# Side-chain mutations in a minibinder against a Bacteroidales DUF2750 protein

The target is a DUF2750 domain-containing protein from Bacteroidales, and the sequence shown may be one domain of it.

Target sequence: MNRQEFIDRIIEIAESQGFSVSTEINGDDVEFTFSQYTDFGQDFCFWATMQNYDIYTLIEEVDNYYEGYDPDEEAMLWVGPDGHGKNGAPYRLTDVVKDMEQCEQMIKNLSDALSEANNKEILWEQPNS

Starting design, a minibinder of 63 residues: SLEQRIADLKELVDVLQRLIKKSEELIAVSGGDERRDNEAIKSFFRIELAQTQVQLAEAEAQQ

Folding the sequences together gives this model.
């Protein structure tokens, strides 16, 4: 499997979880940008870098992001110090919290899908240099 | 319905109490401008909670 085929496999896995994916290749590193709209209309987006075409570095970054993601904190940041909230959806405070919980689930879905594919030996055929 | 309005108000009270608790946790570990921002967010949620609790009490009195 060449390097581009390896990237394409990762993209396919993320797309199976509902993400749109873009990539930036910087030498031996690939930065993935994962984006997906929530049911409440947020354009949720995050990035993670695969170093040296080592899938474990990507999985670790996504797992770390999931582990540090706190929907209640994200809801507070969305509302902000003056209580006006960001423009756009969601409009109700209960919906803001549910929206951030959906984002948490999206990250977990990606983390789980990458780990499952790697455990089933789908991704361990690392590209030749 | 009045029953649905009471349920919605109770849900909002619960969410506000969760967010106040989270803001207290963040205040405890922050300083400077970040702490000031977290205090402002907590104050907003406390005001909304008080208003929501009044609305809930009024709705429950109509049962």
């Amino acid at each position: 499997m060449n390097r581009q085929e390896f990237i394409d496999r990762i993209i396919e896995i993320a797309e199976s979880q509902g993400f749109s994916v873009s990539t930036e290749i910087n030498g031996d590193d690939v930065e993935f940008t994962f984006s997906q709209y929530t049911d409440f209309g947020q354009d949720f987006c995050f990035w993670a870098t695969m170093q040296n075409y080592d899938i474990y570095t990507l999985i670790e970054e996504v797992d770390n992001y999931y582990e540090g993601y706190d929907p209640d904190e994200e809801a507070m940041l969305w509302v902000g110090p003056d209580g006006h909230g960001k423009n756009g959806a969601p409009y109700r405070l209960t919906d803001v919290v549910k929206d951030m919980e959906q984002c948490e689930q999206m990250i977990k879905n990606l983390s789980d899908a990458l780990s499952e594919a790697n455990n089933k030996e789908i991704l361990w055929e690392q590209p030749n240099s | 319905s009045l029953e649905q309005r009471i349920a919605d108000l109770k849900e909002l009270v619960d969410v506000l109490q969760r967010l106040i608790k989270k803001s207290e946790e963040l205040i405890a570990v922050s300083g400077g401008d970040e702490r000031r921002d977290n205090e402002a967010i907590k104050s907003f949620f406390r005001i909304e909670l008080a208003q929501t609790q009044v609305q809930l009490a009024e709705a429950e009195a109509q049962q």

The site spans two helical stretches of the target and the adjoining loops. Target Met76 and Leu93 offer nonpolar surface, bordered by the acidic Asp70, Asp72, Glu73 and Glu101, while a target loop presents Val79 through Gly83. In the starting design, the binder's first helix lies along the target's helical residues, and its second helix meets that loop as well as target Met76 and Leu93.

All structures and binding effects described here are predicted by computation, and none has been measured. Each mutant changes one binder residue in the best design so far and is compared with that design.

## Arg18Tyr

Replacing binder Arg18 with tyrosine gives a predicted loss. From the first helix, the arginine rests against target Asp72 and forms salt bridges with Asp72 and Glu101. A neutral ring cannot supply that charge pairing, which probably accounts for the loss, although the mutant's placement is too uncertain to show what the tyrosine does.

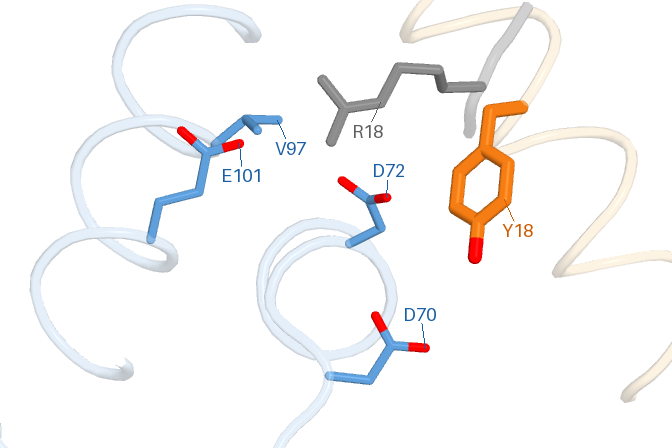
Binder Arg18Tyr beside target Asp70, Asp72, Val97 and Glu101, with the old side chain in gray, the new one in orange and the target's residues in blue. Dashes in these pictures mark polar contacts in a single prediction; the discussion ignores those that don't recur across predictions.

## Lys22Tyr

The Lys22Tyr mutant is less likely to bind, by the model. Binder Lys22, a turn further along the first helix, makes a salt bridge with target Asp70 and lies against Asp72 and Glu73. No reliable binding position emerges for the mutant. A flexible, positive side chain plausibly suits this acidic cluster better than a rigid, uncharged ring.

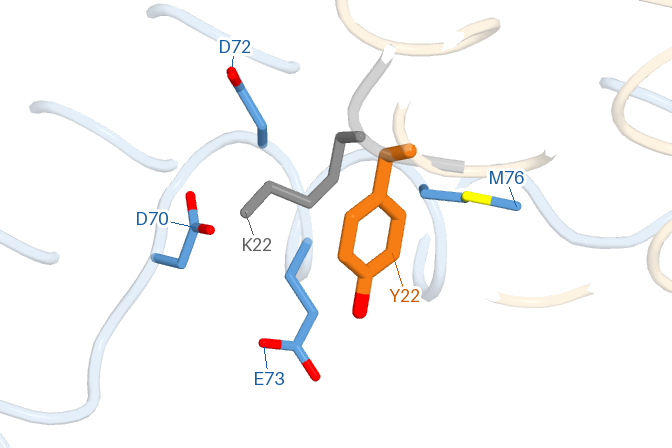
Binder Lys22Tyr with target Asp70, Asp72, Glu73 and Met76.

## Leu19Arg

With arginine in place of binder Leu19, predicted affinity falls. This first-helix leucine fits against target Asp72 and Leu93, whereas the arginine's contacts cannot be assigned with confidence. Despite the nearby acid, the position seems to need nonpolar packing, perhaps because a long, charged side chain is costly to bury.

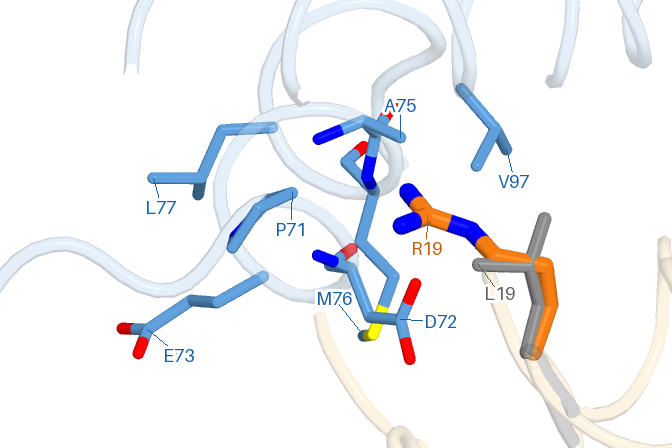
Binder Leu19Arg, overlaid on the earlier design's pose, among target residues including Asp72, Glu73, Met76 and Val97.

## Asp37Met

Changing binder Asp37 to methionine leaves predicted affinity about the same. Both side chains only graze target Pro81 from the second helix, so exchanging a charge for a nonpolar group appears to matter little at this edge of the site. The mutation is not carried forward.

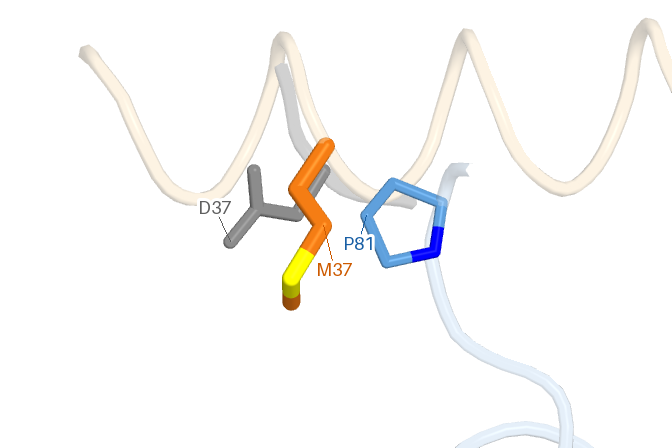
Binder Asp37Met near target Pro81.

## Arg18His

Histidine at binder position 18 is inferior to arginine by the score. The mutant has no dependable bound arrangement to compare with the arginine's salt bridges to target Asp72 and Glu101. Histidine is shorter and mostly uncharged at neutral pH, so it probably lacks both the reach and the charge to replace them.

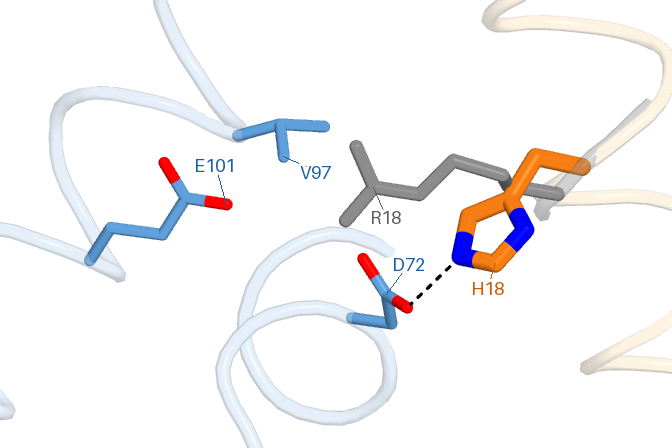
Binder Arg18His with target Asp72, Val97 and Glu101.

## Leu12Asn

The Leu12Asn mutation brings no clear predicted change. Binder Leu12, on the first helix, sits against target Leu93 and Thr94, while asparagine makes only glancing contact with target Arg92 and Thr94. Losing this packing at little cost suggests that it contributes little. Leucine stays in the design.

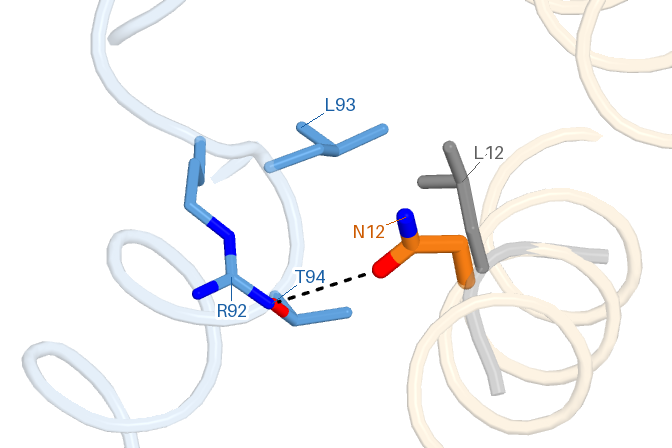
Binder Leu12Asn beside target Arg92, Leu93 and Thr94.

## Val15Ser

Serine in place of binder Val15 is predicted to destabilize the complex. The valine presses against target Leu93 and Thr94 from the first helix. Serine is smaller and polar and would probably cover that surface poorly, though the model cannot place this mutant reliably enough to show it.

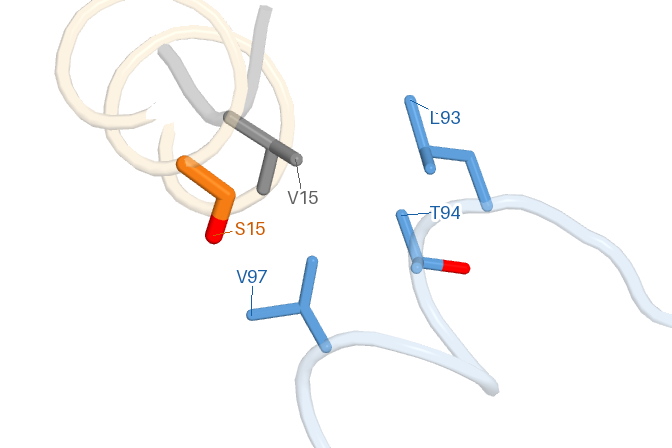
Binder Val15Ser with target Leu93, Thr94 and Val97.

## Leu26Tyr

The Leu26Tyr mutant is about level with the best design so far by the score. Late in the binder's first helix, tyrosine preserves the leucine's packing against target Glu73 and Met76 and adds a hydrogen bond to Glu73. Meanwhile, binder Ser23 loses contact with target Met76. These changes may offset each other, or competition from water may leave the hydrogen bond worth little. The tyrosine is not kept.

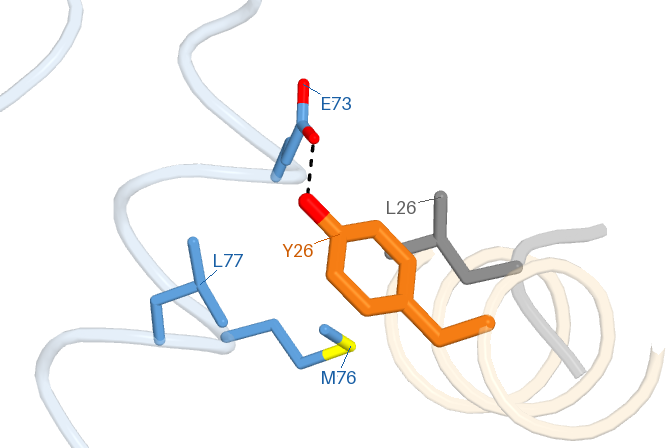
Binder Leu26Tyr alongside target Glu73, Met76 and Leu77.

## Leu26Ile

Predicted affinity holds steady when binder Leu26 becomes isoleucine. The new side chain still meets target Glu73 and Met76, although binder Ile41 no longer rests on that methionine. Position 26 appears to accept bulky side chains of several shapes. The starting sequence remains the best design so far.

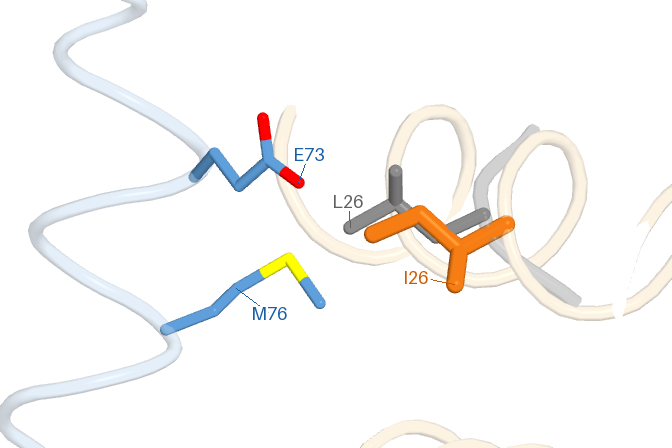
Binder Leu26Ile with target Glu73 and Met76.

## Arg46Glu

Reversing the charge at binder position 46, from arginine to glutamate, gives a predicted gain. Neither side chain makes lasting contact with the target from this second-helix position, so the contacts do not explain the result. An effect on the binder's own fold or charge balance is possible. Arg46Glu is carried forward.

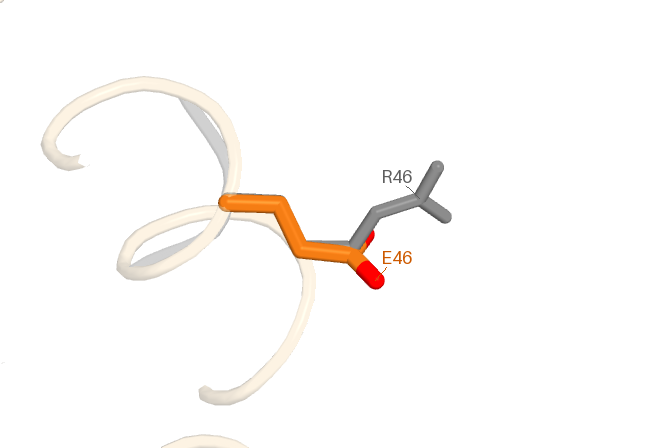
Binder Arg46Glu, with no target residue near enough to be drawn.

## Ile41Lys

When binder Ile41 becomes lysine, predicted affinity rises sharply. The isoleucine, on the second helix, lies against target Met76, Gly80 and Pro81. Lysine retains the packing with Met76 and Gly80 and adds hydrogen bonds to the target backbone at Met76 and Val79. Its hydrocarbon stem can stand in for a nonpolar residue while its amino group reaches backbone carbonyls, a combination that apparently outweighs the nearby positive charge of target Lys86.

Other contacts shift too and may contribute. Binder Leu19, Lys22 and Phe44 gain packing against target Met76, Glu73 and Asp82, respectively, while binder Leu12, Ser23 and Asp37 lose their respective contacts with target Leu93, Met76 and Pro81. The best design so far now carries Ile41Lys and Arg46Glu.

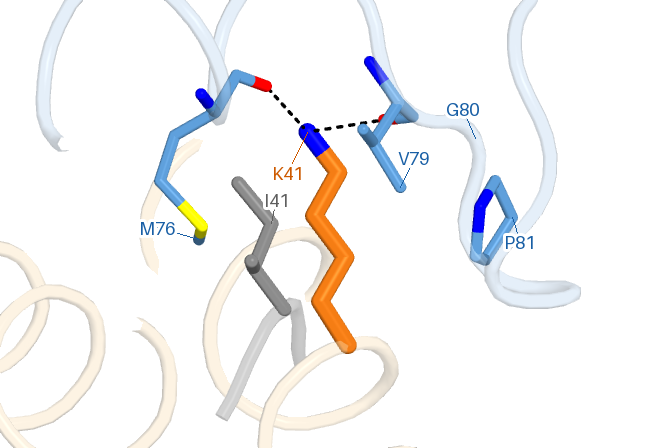
Binder Ile41Lys with target Met76, Val79, Gly80 and Pro81.

## Leu16Ile

Exchanging binder Leu16 for isoleucine produces a predicted loss. Leucine reaches from the first helix to pack against target Leu93, which isoleucine only brushes. Binder Leu19 also trades its contact with target Leu93 for one with Val97. The isomers are the same size, so the likely cause is shape: branching closer to the backbone seems to leave target Leu93 less well covered.

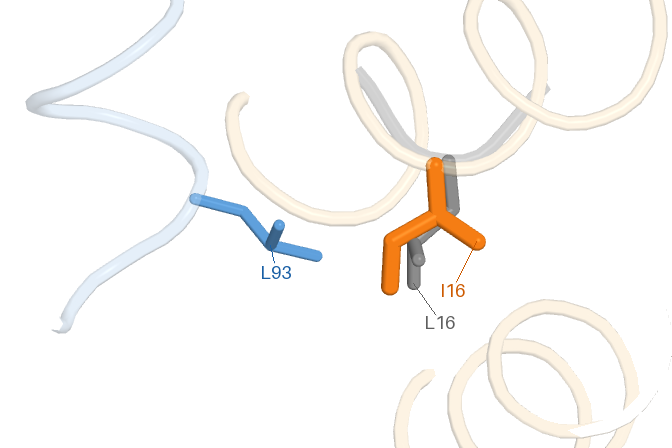
Binder Leu16Ile next to target Leu93.

## Phe45Leu

By the model, the Phe45Leu mutant is less likely to bind. Binder Phe45, on the second helix, spans target Met76, Val79 and Leu93, and leucine keeps only the Met76 contact. Binder Leu19 picks up packing with target Val97, but this apparently cannot make up for the broad nonpolar face of the ring.

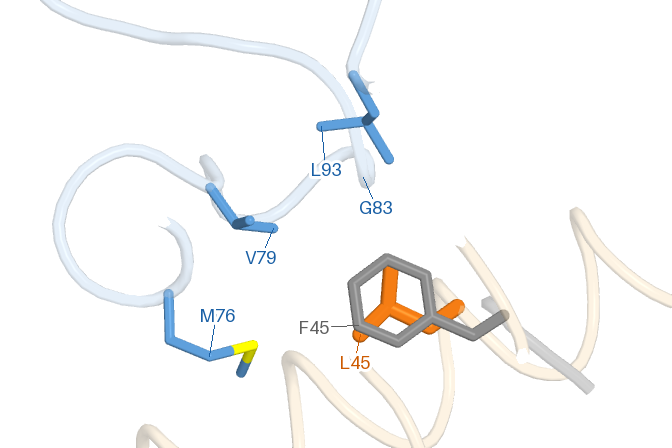
Binder Phe45Leu among target Met76, Val79, Gly83 and Leu93.

## Phe45Tyr

Tyrosine at binder position 45 is predicted to destabilize the complex severely. The phenylalanine's packing against target Met76, Val79 and Leu93 dwindles to marginal contact, and binder Leu19 parts from target Met76. The only addition is a hydroxyl, which probably finds too little room or no polar partner in this nonpolar patch. Phe45 is retained.

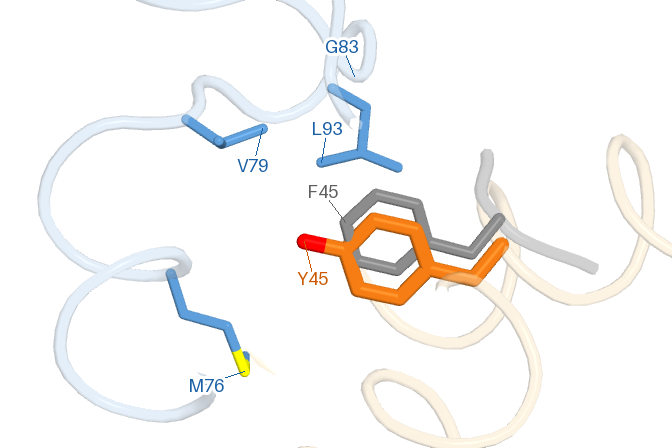
Binder Phe45Tyr with target Met76, Val79, Gly83 and Leu93.

## Phe44Ala

The Phe44Ala mutant is superior by the score. Before the mutation, this second-helix ring lies on target Asp82 and Gly83. Alanine keeps the Asp82 contact, and neighboring binder Phe45 now reaches target Gly83. Removing bulk may therefore let the target loop settle more closely against the binder. Phe44Ala joins Ile41Lys and Arg46Glu in the best design so far.

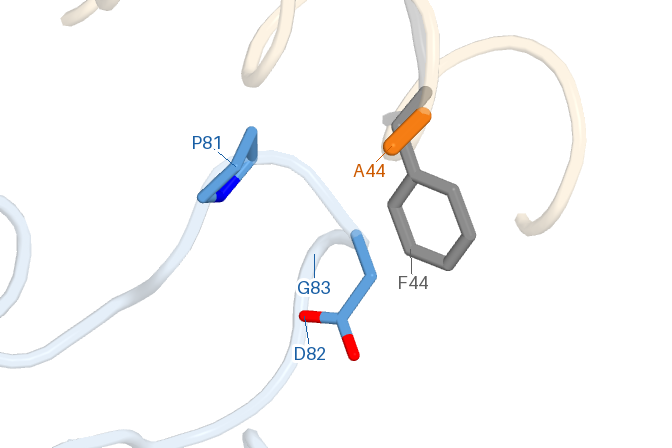
Binder Phe44Ala beside target Pro81, Asp82 and Gly83.

## Arg18Lys

Predicted affinity falls when lysine replaces binder Arg18. Lysine preserves the salt bridge with target Glu101 but gives up both the salt bridge and the packing with Asp72, and binder Leu19 loses contact with target Met76. Positive charge alone thus seems insufficient. Together with the tyrosine and histidine mutants, this suggests that arginine's long reach and broad guanidinium group are what let it span the acids.

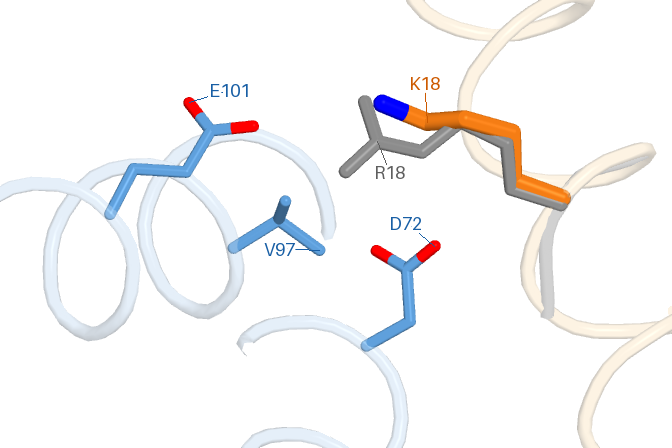
Binder Arg18Lys with target Asp72, Val97 and Glu101.

## Glu11Leu

Leucine in place of binder Glu11 makes essentially no difference to predicted binding. This first-helix position still rests on target Thr94, but its salt bridge with target Lys98 disappears. That ion pair may be worth little, or leucine's nonpolar contact may compensate for it. The mutation is not adopted.

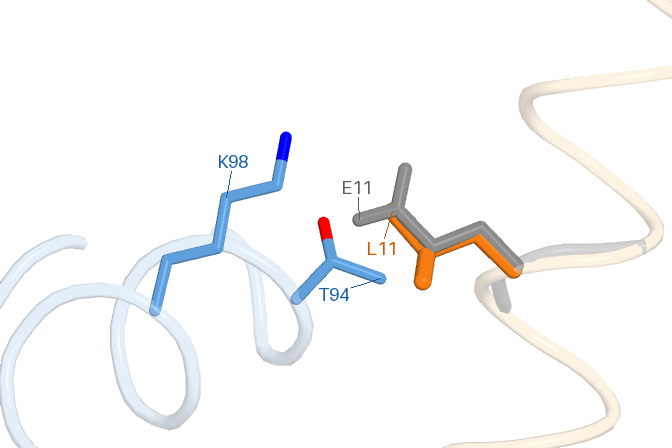
Binder Glu11Leu near target Thr94 and Lys98.

## Lys22Asn

Mutating binder Lys22 to asparagine causes a large predicted loss. Asparagine stays against target Asp72 and Glu73 and even touches Met76, but the salt bridge with target Asp70 is gone. Both neutral replacements tried here, tyrosine and asparagine, fall behind lysine, which suggests that positive charge within reach of the acids matters more than packing alone.

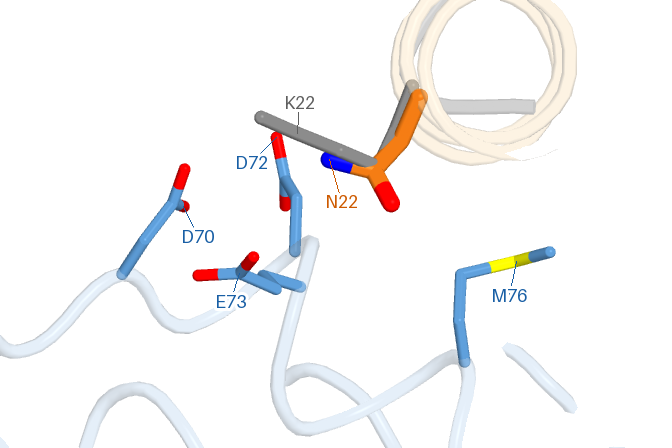
Binder Lys22Asn among target Asp70, Asp72, Glu73 and Met76.

## The design with Ile41Lys, Phe44Ala and Arg46Glu

The best design overall has this sequence: SLEQRIADLKELVDVLQRLIKKSEELIAVSGGDERRDNEAKKSAFEIELAQTQVQLAEAEAQQ

It is far superior to the starting design by the score, and its interface is predicted with confidence. All three mutations lie on the second helix.

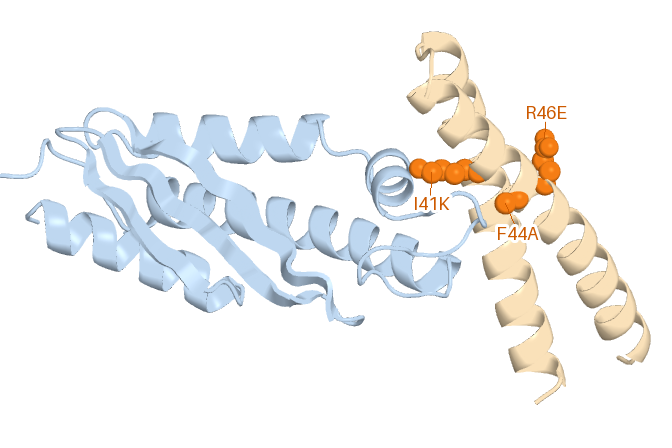
The whole final complex, with the target in pale blue, the binder in pale orange and the side chains from Ile41Lys, Phe44Ala and Arg46Glu as orange spheres.

## What this target wants from a binder

The predictions favor closely fitted nonpolar side chains over target Met76 and Leu93, supplied by binder Val15, Leu16, Leu19 and Phe45. Beside this patch they favor specific positive residues: binder Arg18 between target Asp72 and Glu101, and binder Lys22 at target Asp70.

At the target loop, the model prefers binder Lys41, which both packs and donates hydrogen bonds to the backbone, and a small alanine over phenylalanine at binder position 44. It also prefers glutamate to arginine at binder position 46, for reasons the contacts do not reveal. Binder positions 11, 12, 26 and 37 tolerate the replacements tried, without a predicted gain.

The changes to avoid, by these predictions, are removing the positive charge at binder position 18 or 22 and putting polar or charged groups at position 15 or 19. Even conservative exchanges are disfavored where the fit appears close: isoleucine for binder Leu16, lysine for Arg18, and leucine or especially tyrosine for Phe45.